# Side-chain recognition between an antibody Fv and a HigA antidote protein

The target, a bacterial HigA family addiction module antidote protein: MTTEQLTSIHPGEILLEDFIKQLGVSQYRLCKDISVQPRRINQIVRGERSITAETALRLSRYFGTSDRSWLNLNSL

The starting antibody Fv: VH: QVQLVQSGAEVKKPGASVKVSCKAFGYNFTSGLMHWVRQAPGQGLEWVGWISPNRDETRYAQKFQGRVTMTRDTSISTAYMELSRLRSDDTAVYYCARTSYYSFSRFESWGQGTMVTVSS VL: DIQMTQSPSSVSASVGDRVTIACQASQYISYRLNWYQQRPGKAPQLLIYKASNLHSGVPSRFSGSGSGTDFTLTINSLQPEDFATYYCQQYSELPQTFGGGTKLEIK

The predicted pose of the binder on its target:
Amino acid sequence: MTTEQLTSIHPGEILLEDFIKQLGVSQYRLCKDISVQPRRINQIVRGERSITAETALRLSRYFGTSDRSWLNLNSL
Amino acid sequence: QVQLVQSGAEVKKPGASVKVSCKAFGYNFTSGLMHWVRQAPGQGLEWVGWISPNRDETRYAQKFQGRVTMTRDTSISTAYMELSRLRSDDTAVYYCARTSYYSFSRFESWGQGTMVTVSS
Amino acid sequence: DIQMTQSPSSVSASVGDRVTIACQASQYISYRLNWYQQRPGKAPQLLIYKASNLHSGVPSRFSGSGSGTDFTLTINSLQPEDFATYYCQQYSELPQTFGGGTKLEIK
């Protein structure tokens, strides 16, 4: 990983740092539990893909958040 | 308005157990995490662990593993923390703290605290 | 575990002063730091999240800055109600850990 990063915060960083890491689960475990391709979650976390409505629904069920919480993060 | 109401103060002898309750009002109890944080008299804050009321899953700080059990009863919106084999250095105020919809790391609402005193 | 070191442990200041409180992480945590205010006899309350964002209802005289390992809480134009202890908290990895606290006393 390079030491230099973009200054903007992507929804994927929120997903990783504020949720996945706090539960102590791996991205792979999350993907299994919500039936989402590992590549999709990895790309979201890396800031390379936005969160779709389908993925937002699966995340909200898993974390106990609202769909809008995830979709609102896309507009950052 | 979110409110967390904890059970009253407890005085215990070494070797006993204590169970602290935290009743939630004003939000969906199954949203977010319920954290437990303690504060010894005149000391700083120490994270004990969390329970996910949604998933009924727990994570404990290593120093409490094997002595702490966190549970919940969703029918009465109440979380519990039980600490066993009490020692004098477990004397502290025990807080429950709720995260929001936006992060599992921000403790946005706190209970009033429960003083647990462990003395011979 | 990530150790959080706060300095100073206490500070006395007058109303109207500018106060700066430091928090240092034992390893890189980027912006993953919150600040809490605890008034005497009360539970802590969230003050700042993600190093620099004011929580709802927090007066603008409070500000947070820093990233990486070095963080600062600043209170501009200190008020009597700011008499409290301030804690930083990292959430970069479990277990989440707090600084030892900085007690702010009003002269």
């Amino acid at each position: 990983m390079t030491t230099e990063q973009l200054t903007s915060i992507h929804p994927g960083e929120i997903l990783l740092e504020d949720f996945i890491k706090q539960l102590g689960v791996s991205q792979y475990r999350l993907c299994k539990d919500i039936s989402v391709q590992p590549r999709r979650i990895n790309q979201i976390v890396r800031g390379e893909r936005s969160i779709t409505a389908e993925t937002a629904l699966r995340l909200s069920r898993y974390f106990g958040t609202s769909d809008r919480s995830w979709l609102n993060l896309n507009s950052l | 308005q979110v409110q967390l109401v904890q059970s009253g103060a407890e005085v215990k002898k070494p070797g006993a157990s204590v169970k602290v309750s935290c009743k939630a009002f004003g939000y969906n109890f199954t949203s977010g995490l319920m954290h437990w944080v303690r504060q010894a008299p005149g000391q700083g804050l120490e994270w004990v662990g969390w329970i996910s009321p949604n998933r009924d899953e727990t994570r404990y700080a290593q120093k409490f593993q094997g002595r702490v059990t966190m549970t919940r009863d969703t029918s009465i919106s109440t979380a519990y923390m039980e600490l066993s084999r009490l020692r004098s250095d477990d004397t502290a105020v025990y807080y429950c703290a709720r995260t929001s919809y936006y992060s599992f790391s921000r403790f946005e609402s706190w209970g009033q605290g429960t003083m647990v005193t462990v003395s011979s | 575990d990530i150790q959080m070191t706060q300095s100073p442990s206490s500070v006395s200041a007058s109303v109207g002063d500018r106060v700066t409180i430091a928090c240092q992480a034992s390893q890189y945590i980027s912006y993953r730091l919150n600040w809490y205010q605890q008034r005497p006899g009360k539970a802590p309350q969230l003050l700042i999240y993600k190093a620099s964002n004011l929580h709802s209802g927090v007066p603008s005289r409070f500000s947070g800055s820093g990233s990486g390992t070095d963080f600062t809480l600043t209170i501009n134009s200190l008020q009597p109600e700011d008499f409290a202890t301030y804690y930083c908290q990292q959430y970069s990895e479990l277990p989440q850990t707090f600084g030892g606290g900085t007690k702010l006393e009003i002269k």

Every structure and outcome here is computed, and none comes from an assay. Numbering is sequential along each chain. Binder residues are labelled heavy or light, and unlabelled residues belong to the target.

The site is largely helical. It presents an acidic stretch (Glu13, Glu17, Asp18), the polar Gln22 and a hydrophobic group (Phe19, Leu23, Tyr62, Phe63), bordered by a loop from Gly64 to Ser66. The starting Fv is the first incumbent, the best design so far, on which each step is built and against which it is judged.

## 1. Light L94Q

Light L94Q is expected to leave affinity for the target intact. The leucine only grazes Lys21, Gln22 and Gly24, whereas glutamine hydrogen-bonds to the Gln22 backbone. Hydrogen bonds from heavy Ser103 to Asp18 and from light Tyr31 to Glu13 disappear, perhaps cancelling that gain. The incumbent stays.

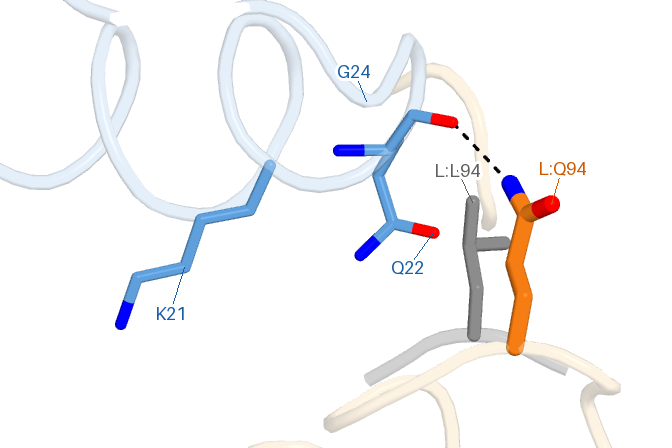
Light L94Q beside Lys21, Gln22 and Gly24, with the old side chain gray, the new one orange and target residues blue. Dashes in these pictures mark polar contacts in a single prediction; a bond that most other predictions lack is treated as absent in the text.

## 2. Heavy S52F

The heavy S52F variant is predicted to bind better. Serine at this CDR-H2 position has no stable contact, while phenylalanine reaches Leu23 and Phe63, and covering these hydrophobic side chains is the likely benefit. Elsewhere, heavy Arg55 gains a salt bridge to Asp33 and heavy Leu33 leaves Leu23. The variant becomes the incumbent.

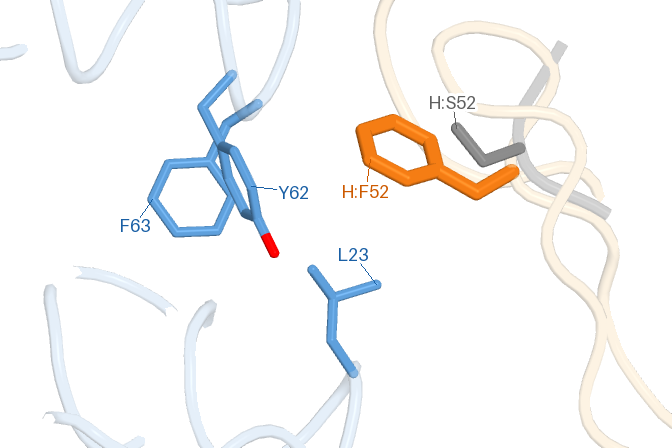
Heavy S52F with target Leu23, Tyr62 and Phe63.

## 3. Heavy Y102G/light R32H

For heavy Y102G/light R32H, the prediction is binding on par with the incumbent. Glycine gives up the tyrosine's packing against Ser69. Histidine replaces the arginine's salt bridges to Glu13 and Glu17 with hydrogen bonds. Several CDR-H2 contacts change, and a new salt bridge from light Lys50 to Asp18 may offset the losses. Neither substitution is kept.

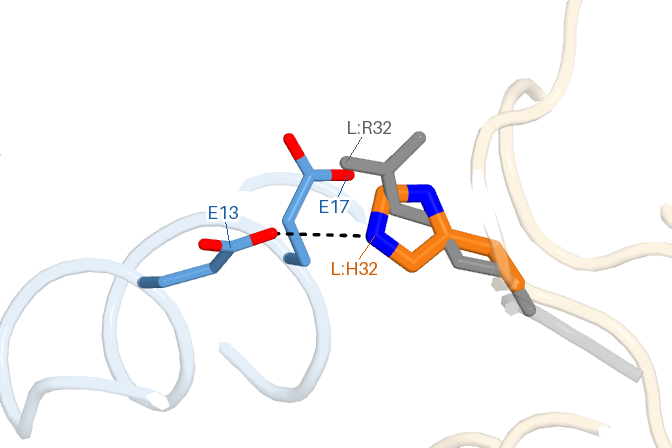
Light R32H with target Glu13 and Glu17.

## 4. Heavy Y102I

With heavy Y102I in place, the incumbent is matched in modelled affinity. Isoleucine loses the contact with Ser69 and merely brushes Phe19. Heavy Ser105 releases Asp18, while light Lys50 pairs with it. The tyrosine ring appears dispensable, but the substitution brings no advantage and is set aside.

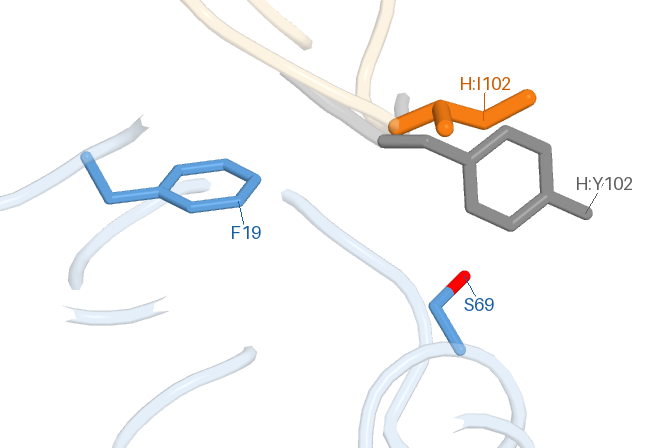
Heavy Y102I with target Phe19 and Ser69.

## 5. Heavy F104I

Heavy F104I is expected to lower affinity. This CDR-H3 phenylalanine lies against Phe19, Gln22, Leu23 and Phe63, and its backbone hydrogen-bonds to that of Asp18. Isoleucine loses both Phe63 and the backbone bond, and the Fv shifts, bringing CDR-H1 onto Gly64. A shorter, branched side chain probably cannot fill the space the ring occupies. The incumbent stands.

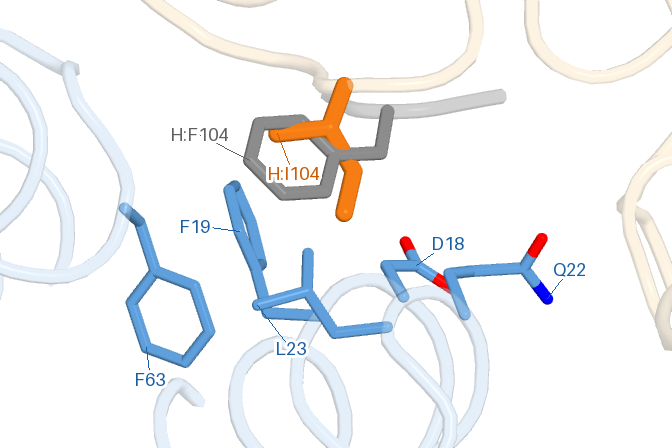
Heavy F104I with target Asp18, Phe19, Gln22, Leu23 and Phe63.

## 6. Heavy R55D

The heavy R55D variant is predicted to bind far worse. Arginine forms a salt bridge with Asp33 and rests against Tyr62. The variant cannot be placed reliably on the target, so its contacts are unknown. Plausibly, aspartate is too short to cover Tyr62 and is also repelled by Asp33. Arginine is retained.

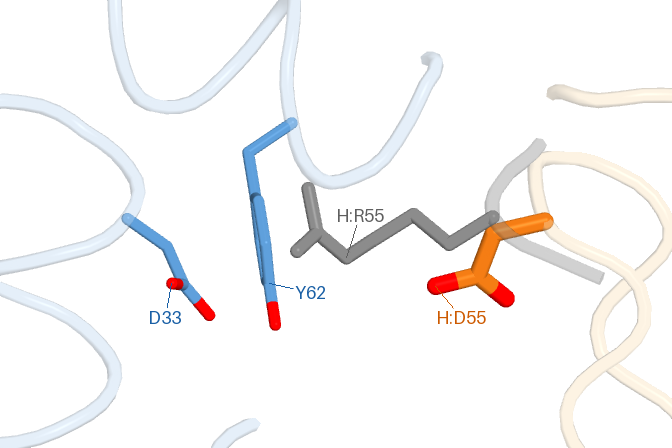
Heavy R55D with target Asp33 and Tyr62.

## 7. Heavy Y101E

For heavy Y101E, the prediction is tighter binding than the incumbent's. Tyrosine only skims the loop around Thr65. Glutamate packs against Thr65 and hydrogen-bonds to Ser69 and the Ser66 backbone, consistent with a carboxylate's preference for hydroxyl and amide donors.

Among the accompanying changes, light Lys50 pairs with Asp18, heavy Leu33 returns to Leu23, and heavy Arg55 trades its salt bridge for a hydrogen bond to the Tyr62 backbone. The substitution joins heavy S52F in the incumbent.

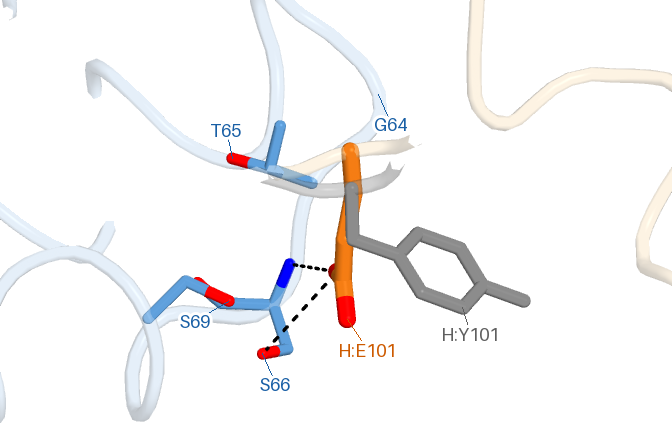
Heavy Y101E with target Gly64, Thr65, Ser66 and Ser69.

## 8. Heavy R55M

If heavy R55M is made, the incumbent remains the better predicted binder. Methionine is long but lacks the guanidinium group, and the packing and hydrogen bond at Tyr62 dwindle to a glancing contact. Taken with step 6, this suggests that losing arginine is costly and reversing its charge more so.

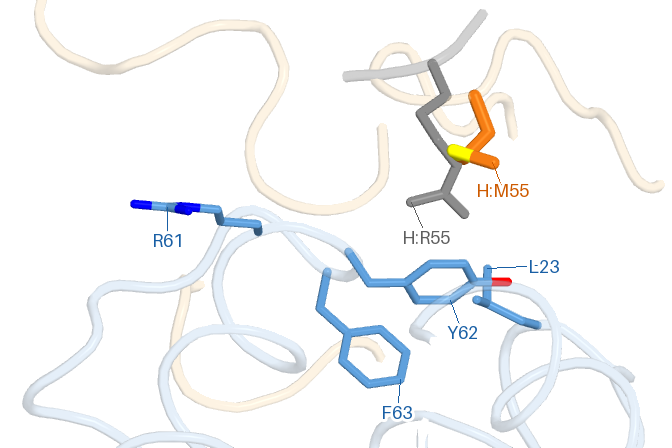
Heavy R55M with target Leu23, Arg61, Tyr62 and Phe63.

## 9. Heavy S103Y

Heavy S103Y is expected to lower affinity sharply. Serine sits against Asp18, and tyrosine extends that packing to Ile14. However, heavy Phe104 loses its backbone bond to Asp18 and its contact with Phe63, and light Arg32 loses its salt bridge to Glu13. The added bulk seems to unseat contacts worth more than those it creates. Serine stays.

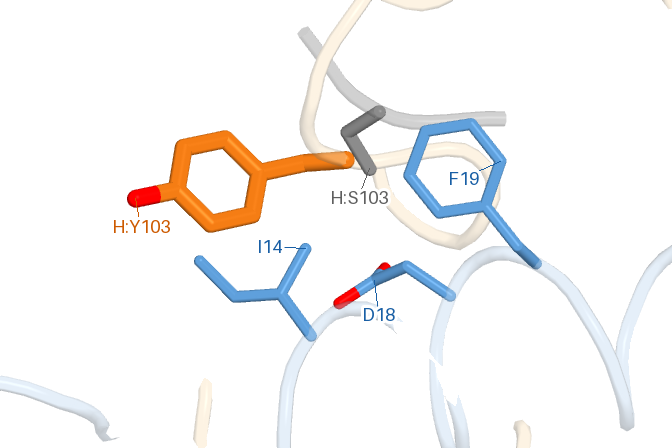
Heavy S103Y with target Ile14, Asp18 and Phe19.

## 10. Heavy Y102L

The heavy Y102L variant is predicted to bind about as well. In this incumbent the tyrosine makes only marginal contact with Phe19 and Ser69, and leucine is similarly tentative at Phe19. Heavy Arg55 switches from the Tyr62 backbone to Asp33. The position again looks permissive, and the incumbent is unchanged.

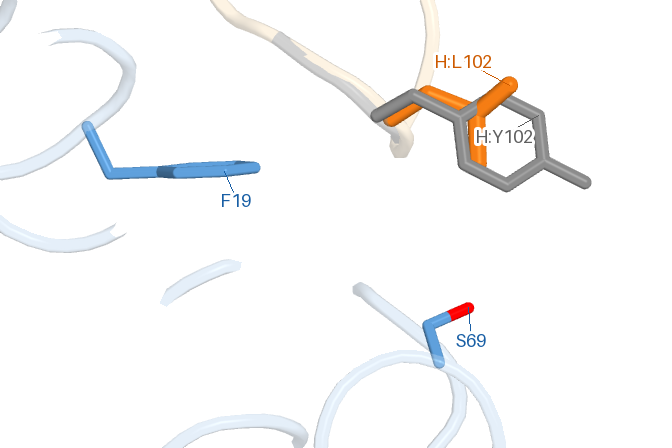
Heavy Y102L with target Phe19 and Ser69.

## 11. Heavy S31M/F104D

For heavy S31M/F104D, the prediction is far looser binding, and no dependable model of the complex emerges. Heavy Ser31 scarcely meets Gly64 in the incumbent, whereas heavy Phe104 is engaged with the hydrophobic group. Placing a carboxylate there, close to Asp18, is the likelier cause, although the two effects are not separated. Both substitutions are dropped.

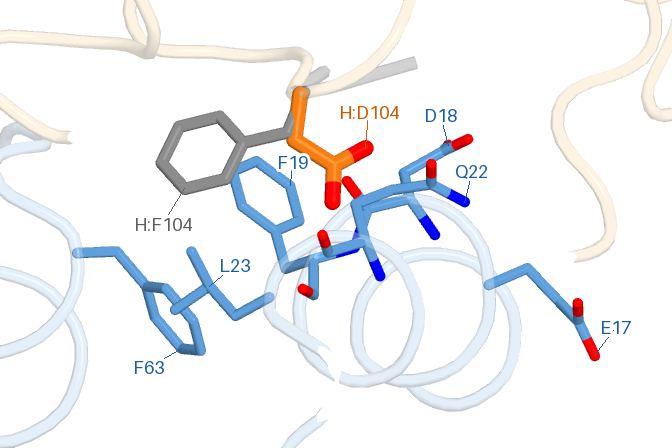
Heavy F104D, laid onto the earlier design's pose, with target Glu17, Asp18, Phe19, Gln22, Leu23 and Phe63.

## 12. Heavy F104W/light Y31V

Against heavy F104W/light Y31V, the incumbent remains the better binder in the prediction. Tryptophan preserves the phenylalanine's contacts, while valine forfeits the tyrosine's packing against Ile9 and Glu13 and its hydrogen bond to Glu13. Heavy Glu101 also lets go of Thr65 and Ser66, and heavy Leu33 of Leu23. The missing tyrosine, the larger ring or both could be responsible.

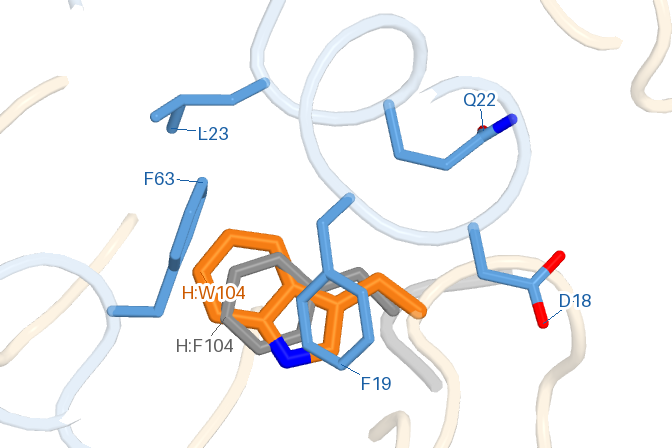
Heavy F104W with target Asp18, Phe19, Gln22, Leu23 and Phe63.

## 13. Light S92D

Light S92D is expected to leave affinity about where it is. Serine hardly engages Glu17 or Lys21. Aspartate gains a salt bridge and a backbone hydrogen bond to Lys21, but brings its negative charge near Glu17, while light Arg32 now lies near the like-charged Lys21. Attraction and repulsion may balance. The substitution is not kept.

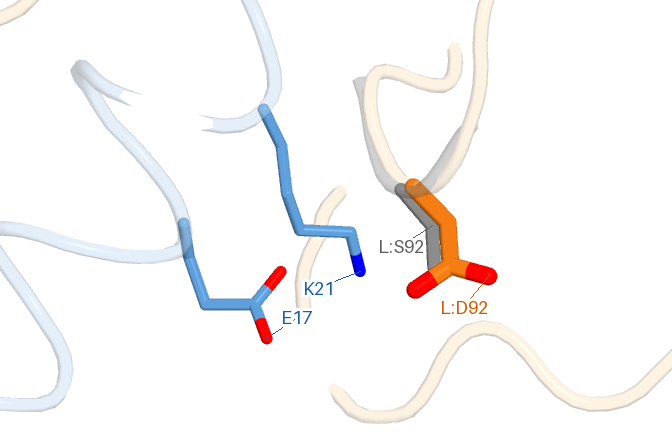
Light S92D with target Glu17 and Lys21.

## 14. Heavy N54H/light Y91H

The heavy N54H/light Y91H variant is predicted to bind better. Where asparagine has only faint contacts, heavy His54 hydrogen-bonds to the Arg61 backbone and lies against Gly64, whose lack of a side chain may leave room for a flat ring. Heavy Arg55 loses its hydrogen bond to Tyr62.

Light His91 keeps the backbone hydrogen bond that tyrosine makes to Gln22. The visible gains are thus on the heavy chain, but the improvement can be credited only to the pair. Both enter the incumbent.

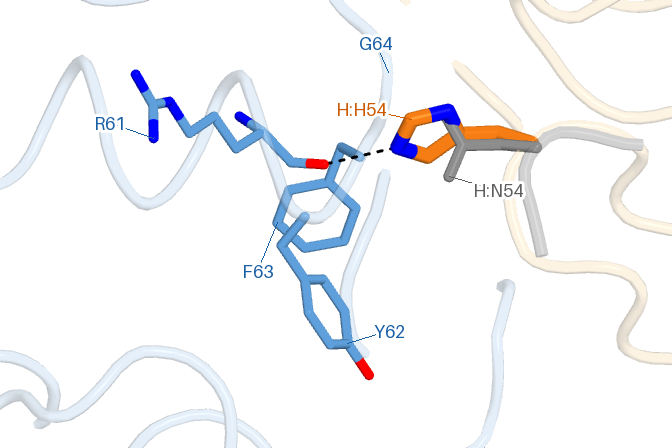
Heavy N54H with target Arg61, Tyr62, Phe63 and Gly64.

## 15. Heavy F104L

For heavy F104L, the prediction is looser binding than the incumbent's. Leucine retains the backbone bond to Asp18 and the packing against Phe19, Gln22 and Leu23, losing only Phe63. Isoleucine loses that contact too in step 5, which suggests that the ring's reach to Phe63 matters beyond hydrophobicity alone. Phenylalanine is retained.

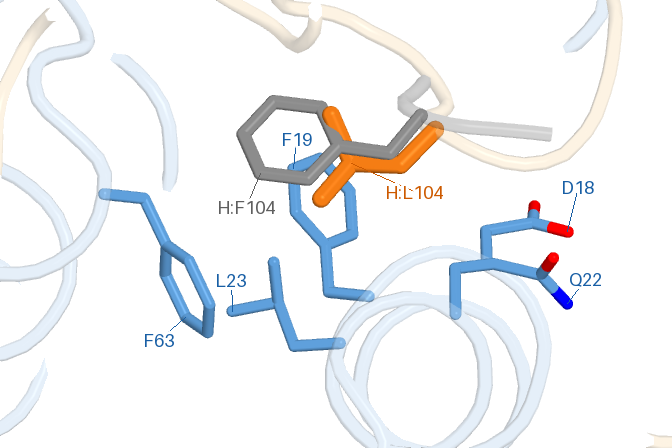
Heavy F104L with target Asp18, Phe19, Gln22, Leu23 and Phe63.

## 16. Heavy E101D

If heavy E101D is made, the incumbent keeps the higher predicted affinity. Aspartate still meets Thr65 but lacks the hydrogen bond to the Ser66 backbone, presumably because it is one methylene shorter. Light Tyr31 also leaves Ile9, and light Arg32 loses its salt bridge to Glu13. Charge alone appears insufficient, and glutamate stays.

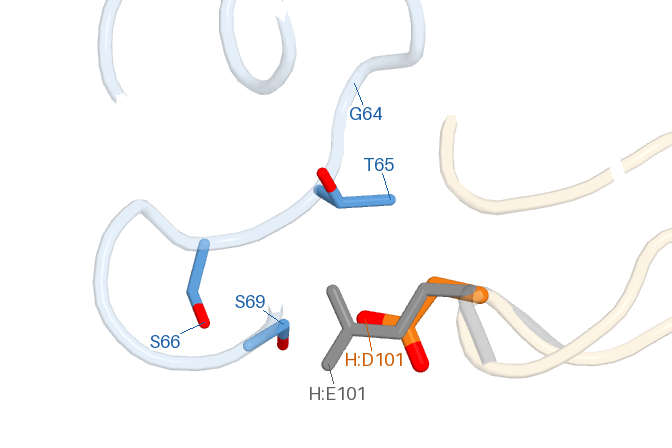
Heavy E101D with target Gly64, Thr65, Ser66 and Ser69.

## The final design and what the target favors

The best design overall is the incumbent from step 14, carrying heavy S52F/N54H/Y101E and light Y91H. It is predicted to bind far better than the starting Fv, and its interface is modelled with confidence.

Its sequence: VH: QVQLVQSGAEVKKPGASVKVSCKAFGYNFTSGLMHWVRQAPGQGLEWVGWIFPHRDETRYAQKFQGRVTMTRDTSISTAYMELSRLRSDDTAVYYCARTSEYSFSRFESWGQGTMVTVSS VL: DIQMTQSPSSVSASVGDRVTIACQASQYISYRLNWYQQRPGKAPQLLIYKASNLHSGVPSRFSGSGSGTDFTLTINSLQPEDFATYYCQQHSELPQTFGGGTKLEIK

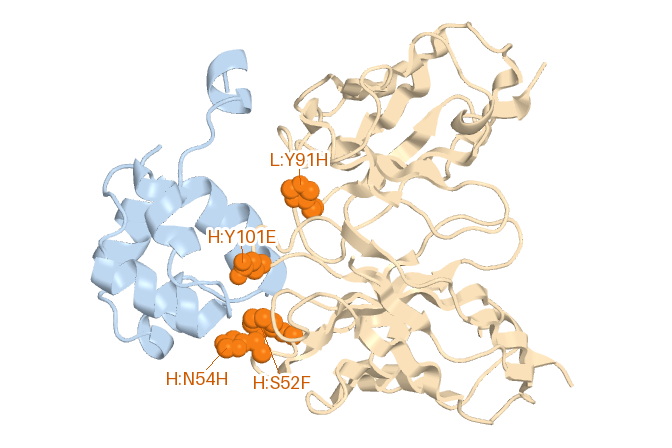
The final complex, with the target pale blue, the binder pale orange and side chains that differ from the start as orange spheres.

The predictions favor an aromatic core: phenylalanine at heavy 52 and heavy 104, both reaching Leu23 and Phe63, with heavy Trp50 also on Leu23. Around it they favor long, charged side chains, namely arginine at heavy 55 for Tyr62 and Asp33, and glutamate at heavy 101 for Thr65 and Ser66. Histidines at heavy 54 and light 91 are favored as a pair. Light Tyr31, light Arg32 and light Lys50 meet the acidic stretch with hydrogen-bond donors and positive charge, though none is tested alone.

The predictions disfavor aliphatic replacements at heavy 104, a bulky ring in place of serine at heavy 103, a shorter acid at heavy 101, and methionine or especially aspartate at heavy 55. Heavy 102, light 92 and light 94 tolerate the substitutions tried, and the extra polar contacts at the latter two bring no predicted gain.